A proline in a long loop of the target, a DUF968 domain-containing protein from Sphingomonas, lay between the two helices of a 76-residue minibinder. The first helix of the starting design ran along this loop, which is rich in glycine and cysteine, while the second reached across to a target helix. All structures and binding effects described here were predicted by a model, and none was measured in an experiment.

Target sequence: MRVDIRPRHRNSGKADAERRFPTHVQWLRGRPCLIAGTDCDGRMEAAHVDHAGGKGTSLKVADYKAVPLCQHHHAELHRGAKTFEAAHKIDLVAAARAYAAKSPHRGRWADVEGAPR

Starting binder sequence: MDPFALLSPEQRAAVEAAAREAYEHHLSYYRRQLRRERRGGGRSRRDARQYRRNYRRADEQYPDQLFIYAIIALAQ

Backbone model:
């Protein structure tokens, strides 16, 4: 009997197909920074909202749980999501849901359990 | 369902103002990034093409941005 000593990847194509949506990510990069202002700087990035991801989880947040942030504001988010939300008076989960609902690519996750319609 | 129609008059005014401000800042941002790429300060030709495309499509983005901010306002 062969024992696979590596952690089992639940991402054998199917798991990635339920989380990775590169066309949506590219669309987000074309959107205004969520915190659009004179201090925006650097490239526009798709910033994943790791709201449900506690420390220690190895699973990546699905691409439809992301918001567009320039590099400056994305770095601010990385320093502390709760501080970021308080400073800008914004609910990142609600924002990510709104972008998912507006995405021209939302049909790609129509069959994913728990994904927004 | 139009999320904008569910907003109060005060919420609607705030959302419109936020979307307009975001649109103006975004145009300024793209202009800066495109100028940087032309001077060779950018990272790649792909970045320059992306900025140029987004700058030219900025007026197409405003209705989408209005929808986004309306949904956020309803959640808060």
């Amino acid at each position: 009997m062969r024992v696979d000593i590596r952690p089992r990847h639940r991402n054998s194509g199917k798991a990635d197909a339920e989380r990775r949506f590169p066309t949506h990510v590219q669309w987000l990069r074309g959107r205004p920074c969520l915190i659009a202002g004179t201090d925006c700087d650097g490239r526009m990035e798709a910033a994943h909202v790791d709201h449900a991801g506690g420390k220690g989880t190895s699973l990546k947040v699905a691409d439809y749980k992301a918001v567009p942030l320039c590099q400056h504001h994305h770095a601010e988010l990385h320093r502390g999501a709760k501080t970021f939300e308080a400073a800008h008076k914004i609910d990142l989960v609600a924002a990510a849901r709104a972008y998912a609902a507006k995405s021209p690519h939302r049909g790609r996750w129509a069959d994913v359990e728990g994904a927004p319609r | 369902m139009d999320p904008f129609a569910l907003l109060s008059p005060e919420q609607r005014a705030a959302v419109e103002a936020a979307a307009r401000e975001a649109y103006e800042h975004h145009l300024s941002y793209y202009r800066r990034q495109l100028r940087r790429e032309r001077r060779g300060g950018g990272r790649s030709r792909r970045d320059a093409r992306q900025y140029r495309r987004n700058y030219r499509r900025a007026d197409e983005q405003y209705p989408d941005q209005l929808f986004i901010y309306a949904i956020i306002a309803l959640a808060q």

Each step applied a set of changes to the running best. Residues belong to the binder unless identified as the target's.

## Step 1: Q61S + D64W

Scoring of Q61S + D64W placed its predicted binding below that of the running best, the starting design. In the second helix, Q61 had hydrogen-bonded to the backbone of target G30, and D64 had formed salt bridges with target R31 and K102. Serine instead rested on target P32, and tryptophan on target W27 and R31. The new packing apparently did not repay the polar contacts lost.

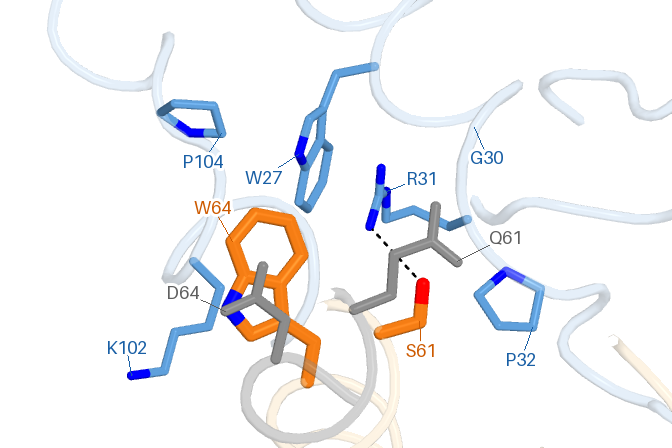
D64W and Q61S near target W27, R31, P32 and K102, with old side chains in gray, new ones in orange and target residues in blue. Only one of the repeated predictions is pictured each time, with dashes for its possible hydrogen bonds; the description keeps to bonds found in a majority of the models.

## Step 2: R32L + Y51H + N54T + Q61E

With R32L + Y51H + N54T + Q61E, the modelled hold on the target was looser. H51 hydrogen-bonded to the backbone of target R29, while T54 and E61 both engaged target R31. However, D64 lost its salt bridge to that arginine, and leucine could not replace the bond from R32 to the backbone of target C40. The gains may therefore have merely displaced existing interactions.

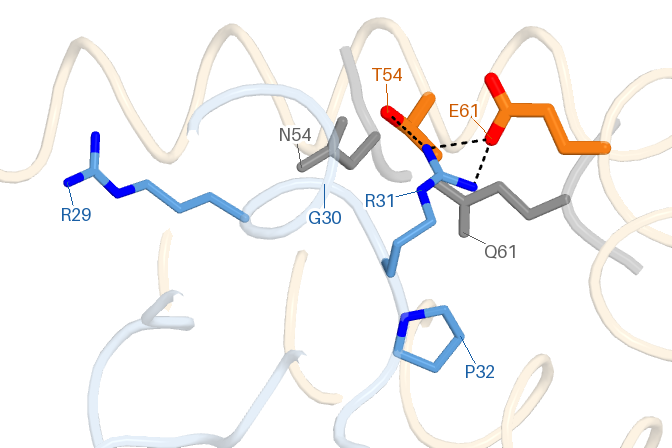
Q61E and N54T beside target R29, G30, R31 and P32.

## Step 3: H25N + F67Y

Predicted binding after H25N + F67Y was greatly improved, and this variant became the running best. In the first helix, H25 had only leaned on target A36 and G37, whereas asparagine hydrogen-bonded to the backbone of target A36. A small amide suits such exposed main chain. In the second helix, Y67 kept the contact with target K102 but lay against target A98 rather than A101, and I71 reached target A94. Either change could have supplied the gain.

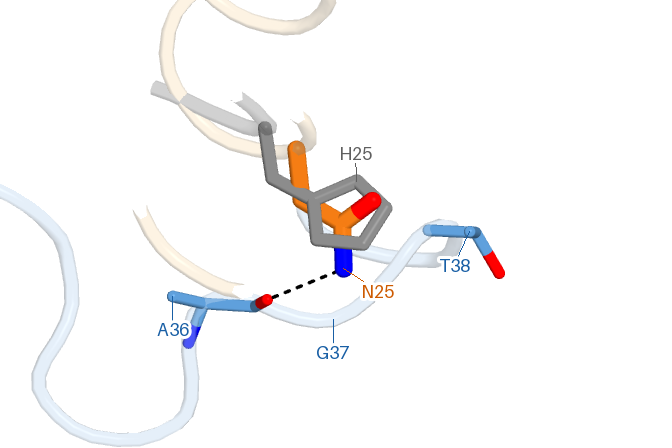
H25N beside target A36, G37 and T38.

## Step 4: E37K + Y67L

The E37K + Y67L variant was predicted to bind less strongly than the running best. Position 37 had no lasting target contact with either charge. Leucine at 67 retained target K102 but lost A98, and I71 slipped off target A94. A broad ring probably covered this helical surface better, although the charge reversal may also have mattered.

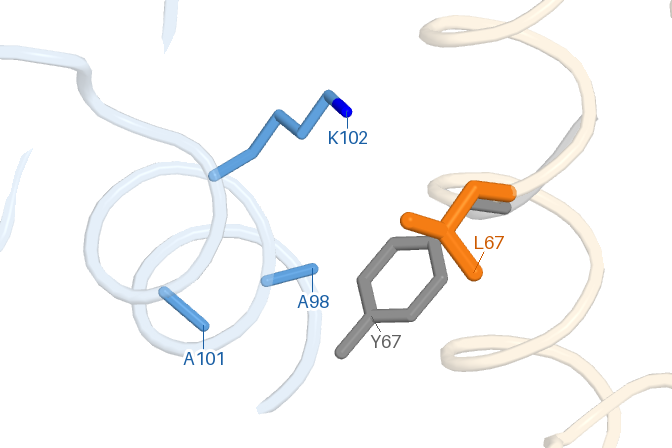
Y67L against target A98, A101 and K102.

## Step 5: N25T + R32Q + Q61F + Q76L

According to the model, N25T + R32Q + Q61F + Q76L probably impaired recognition severely. The original side chains had hydrogen-bonded to the backbone of target A36, C40, G30 and K89, respectively. The replacements offered only packing or, for Q32, no stable contact, and the salt bridge from R36 to target D41 also disappeared. Nonpolar contact seemed a poor substitute along these loops.

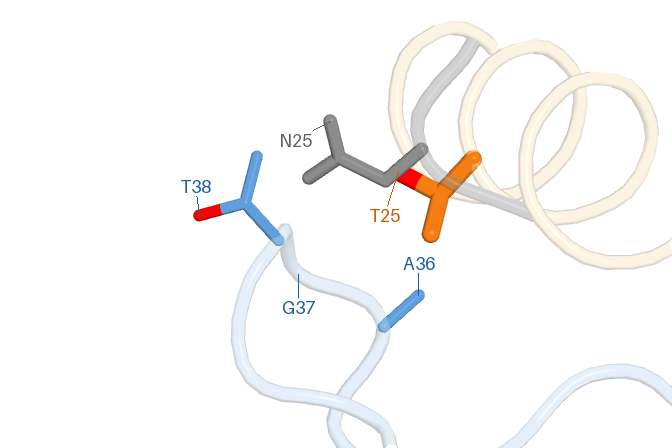
N25T beside target A36, G37 and T38.

## Step 6: D47F + N54E

D47F + N54E fell far below the running best in predicted binding. Early in the second helix, phenylalanine removed the salt bridge from D47 to target R43 and found no partner of its own. Glutamate lost the bond that N54 had made to the backbone of target G30. The binder shifted on the target and N25 lost its original contacts, so the damage may have extended beyond the changed positions.

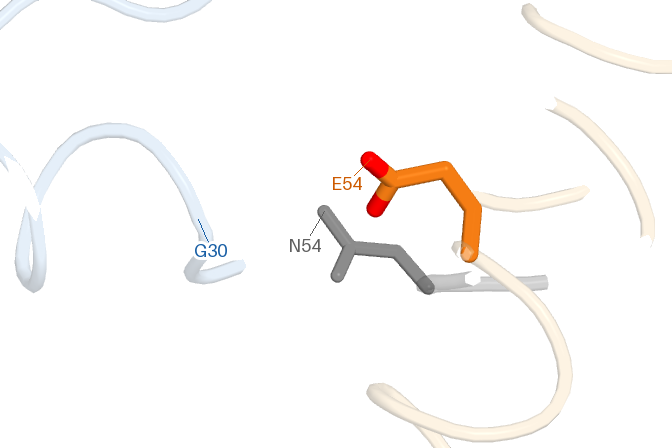
N54E near target G30.

## Step 7: D2N + A22R

D2N + A22R tightened the predicted hold, and both changes were carried forward. Position 2 stayed away from the target. A22, in the first helix, had scarcely reached target A36, but the long arginine packed against it and hydrogen-bonded to the backbone of target I35. This added attachment to the loop was the likelier cause, though it was not tested alone.

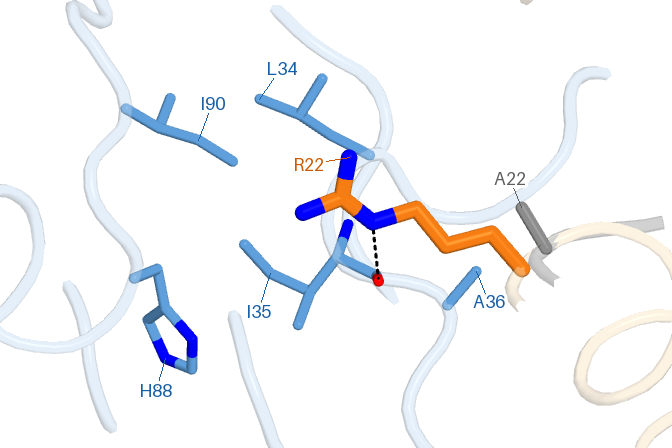
A22R with target L34, I35, A36, H88 and I90.

## Step 8: Y29A + Q33M

Computed binding after Y29A + Q33M was sharply reduced. Y29, in the first helix, had lain across target C40, D41 and M44, with a hydrogen bond to the backbone of target G42. Alanine only brushed target C40, and methionine at 33 added little. Y51 moved against target R43 and M44, but evidently could not make up for the missing ring.

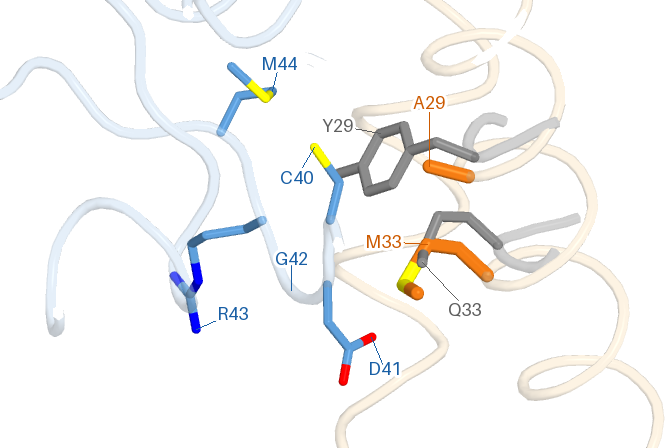
Y29A and Q33M along the target stretch from C40 to M44.

## Step 9: N25R + Q65R

The N25R + Q65R variant was expected to bind much less strongly than the running best. R25 still lay along target A36 to T38, but without the backbone hydrogen bond. R65, in the second helix, stayed on target P32 but lost the bond to target Y99. Both sites appeared to favor a well-placed amide over a longer, charged side chain.

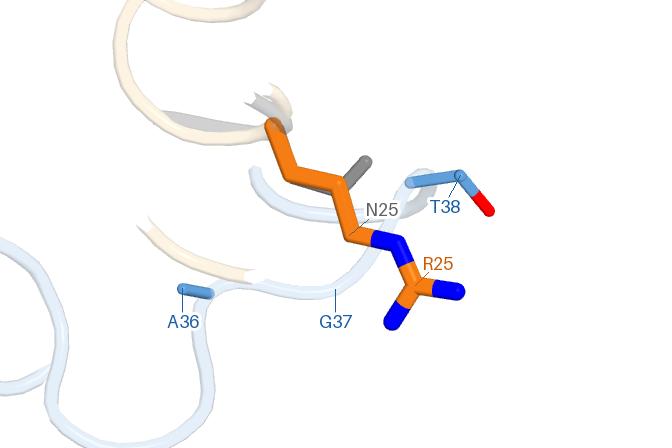
N25R beside target A36, G37 and T38.

## Step 10: H26F + Q50I

In the model, H26F + Q50I probably weakened recognition. Phenylalanine packed on target P32 as histidine had, and isoleucine gave up only a marginal contact with target Q26. Q61 lost its bond to the backbone of target G30, but the contacts at the changed positions did little to explain the decline.

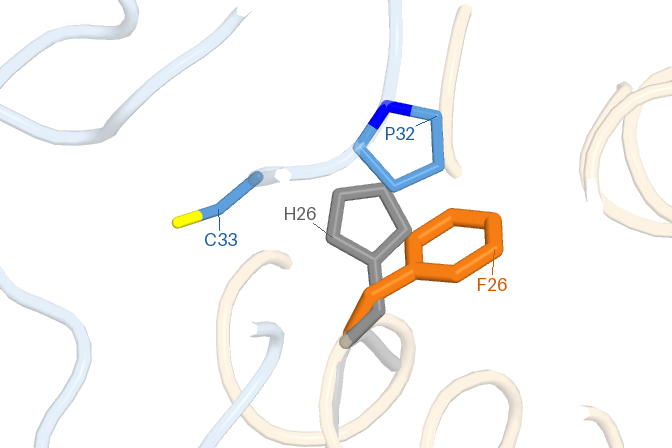
H26F beside target P32 and C33.

## Step 11: H26L + Q50Y + Q61S + I68V

H26L + Q50Y + Q61S + I68V rose above the running best in predicted binding and replaced it. Unlike glutamine, Y50 hydrogen-bonded to the backbones of target R29 and M44 and packed on target R43, which the neighboring Y51 now also engaged. L26 and S61 both lay against target P32, the serine giving up the bond to target G30, while V68 kept the contacts with target A98 and Y99. Y50 offered the most plausible explanation, but no change was isolated.

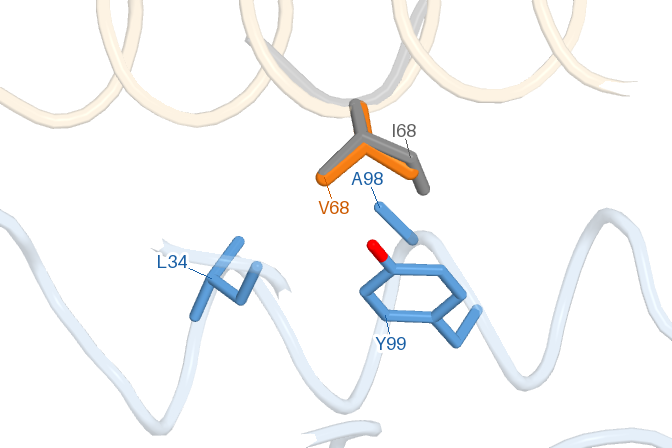
I68V with target L34, A98 and Y99.

## Step 12: L26R + V68L

The modelled hold became much looser with L26R + V68L. Locally, both changes added contacts: R26 bonded to the backbone of target C33, and L68 extended to target K102. Further along the first helix, however, Y29 lost target M44, and R32 and Q33 lost their hydrogen bonds to target C40 and D41. The larger side chains may have pushed the binder out of its close fit.

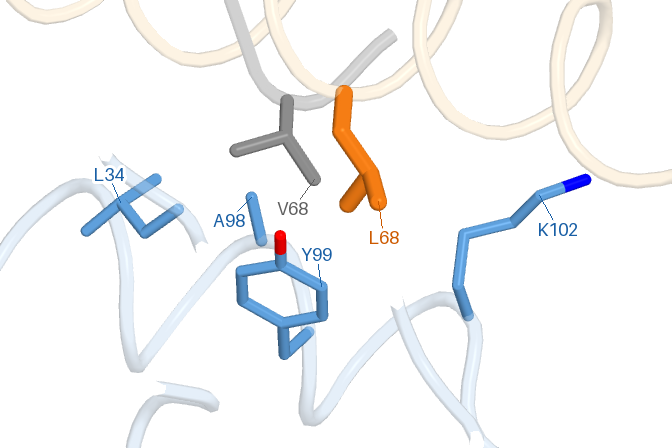
V68L with target L34, A98, Y99 and K102.

## Step 13: L26F + R36Y + I71H + I72D

Predicted binding dropped steeply after L26F + R36Y + I71H + I72D. F26 remained on target P32, but Y36 lost the salt bridge to target D41. Near the end of the second helix, H71 lost target A94, and D72 gave up the packing of isoleucine on target I90 and A95. A charge on this nonpolar patch, near target D91, was probably costly, although the other changes clouded its share.

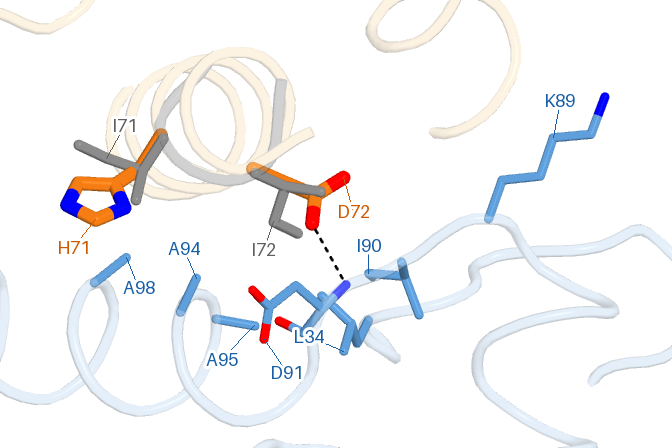
I72D and I71H near target I90, D91, A94, A95 and A98.

## Step 14: R46Q + D64V

The R46Q + D64V variant was predicted to bind about as strongly as the running best, which was retained. Position 46 only grazed target R43 in either form. Valine at 64 surrendered the salt bridge to target K102 but packed against target W27, Y99 and K102. Compact hydrophobic packing seemed to be a fair exchange for the charge pair.

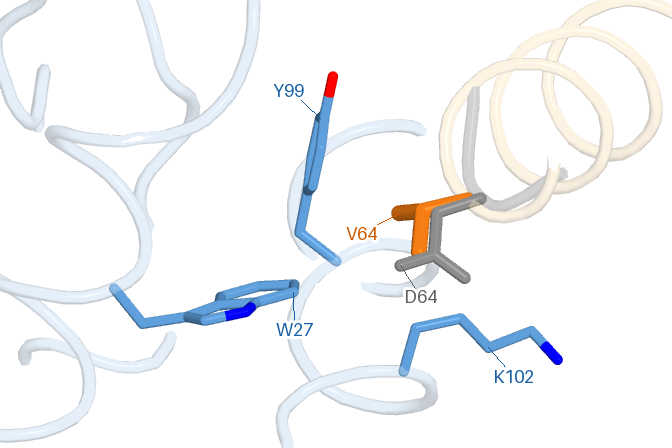
D64V among target W27, Y99 and K102.

## Step 15: R46E + Y50L

By the model's account, R46E + Y50L probably impaired recognition greatly. Position 46 lost only its marginal contact. Leucine, lacking the reach and hydroxyl of Y50, made neither bond to the backbones of target R29 and M44, and Y51 also left target R43. This supported an important role for Y50, with the charge reversal a possible contributor.

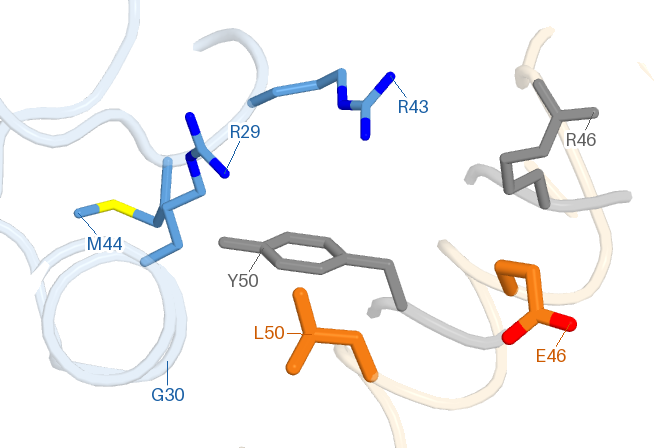
Y50L and R46E near target R29, G30, R43 and M44.

## Step 16: L26I + D64S

Predicted binding placed L26I + D64S below the running best. Isoleucine kept target P32 and added A36, while Q65 no longer packed on target Y99. Serine still touched target K102, but supplied neither the salt bridge of aspartate nor the wider packing of valine, which may account for the decline.

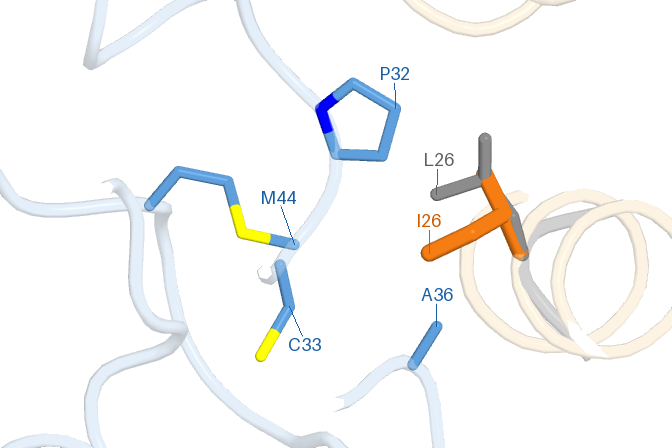
L26I with target P32, C33, A36 and M44.

## Step 17: Y29A + Q65M

Y29A + Q65M loosened the computed hold considerably. Alanine again vacated the surface around target C40 to M44, and methionine kept target P32 but lost Y99. Y50 and Y51 also lost bonds to the backbones of target R29 and R43. As in step 8, removal of the Y29 ring was a likely cause, here compounded by loss of the amide at 65.

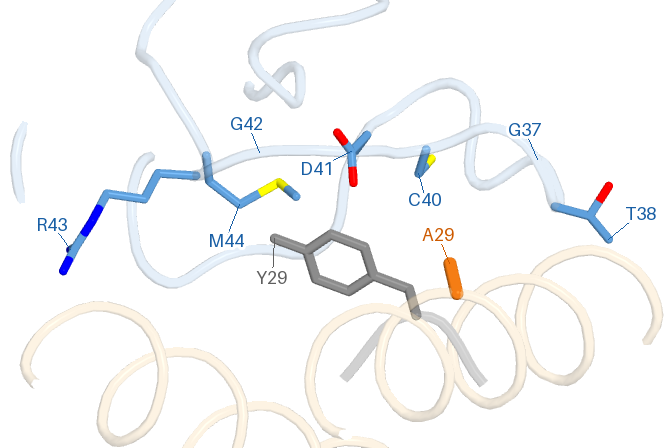
Y29A facing target G37, T38 and C40 to M44.

## Step 18: Y29N + Y51K + N54Q + Y69L

Modelled binding after Y29N + Y51K + N54Q + Y69L was greatly reduced. N29 turned to target G37 and T38, abandoning the tyrosine's site, and R32, Q33 and R36 lost their bonds to target C40 and D41. K51 lost the contacts with target R43, while positions 54 and 69 contributed little before or after. The pattern suggested that Y29 helped position its polar neighbors.

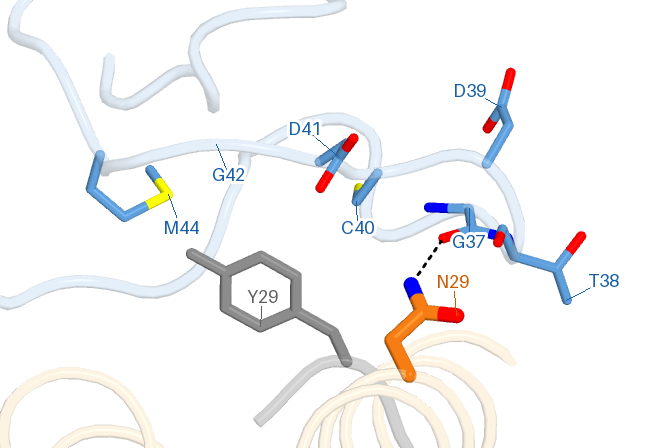
Y29N facing the target loop from G37 to G42, and target M44.

## Step 19: R36E + Y69Q

The R36E + Y69Q variant was expected to bind less strongly than the running best. Glutamate removed the salt bridge to target D41 and placed a like charge in its vicinity. Position 69 remained marginal, near target L34, but Q65 lost its contacts with target Y99. Either loss could have explained the result.

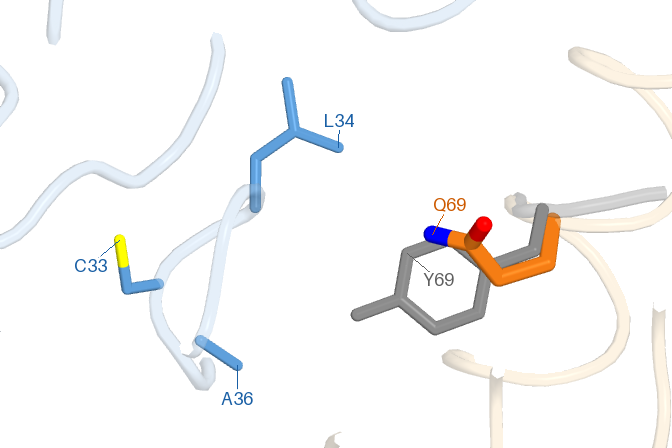
Y69Q near target C33, L34 and A36.

## The resulting design

The best design overall came from step 11 and carried D2N + A22R + H25N + H26L + Q50Y + Q61S + F67Y + I68V. Its interface was modelled with confidence, and it was predicted to bind far better than the starting design.

Final binder sequence: MNPFALLSPEQRAAVEAAARERYENLLSYYRRQLRRERRGGGRSRRDARYYRRNYRRADESYPDQLYVYAIIALAQ

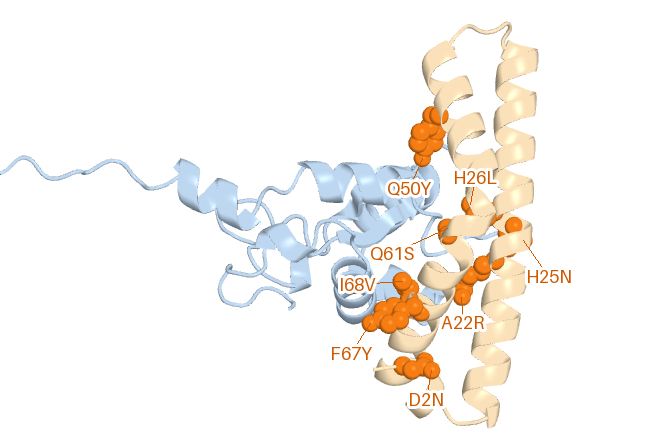
The final complex, with the target in pale blue, the binder in pale orange and side chains that differ from the start as orange spheres.

Because changes always came in groups, preferences at single positions remained inferences. Along the target loop, the predictions favored side chains that hydrogen-bond to exposed backbone: arginine at 22 and 32, asparagine at 25, and tyrosine at 29, 50 and 51, where the rings also supplied packing. They favored opposite charges facing target D41 and R43, provided by R36 and D47, and leucine at 26 against target P32.

On the target helix, the predictions favored an amide at 65 for target Y99, tyrosine at 67, and aliphatic V68, I71 and I72 over target I90, A94, A95 and A98. Position 64 accepted either aspartate or valine. They disfavored shrinking Y29 or Y50, exchanging the bonds at 25, 32 or 65 for packing alone, adding bulk at 26 and 68 together, and placing a charge on the nonpolar patch beneath I72.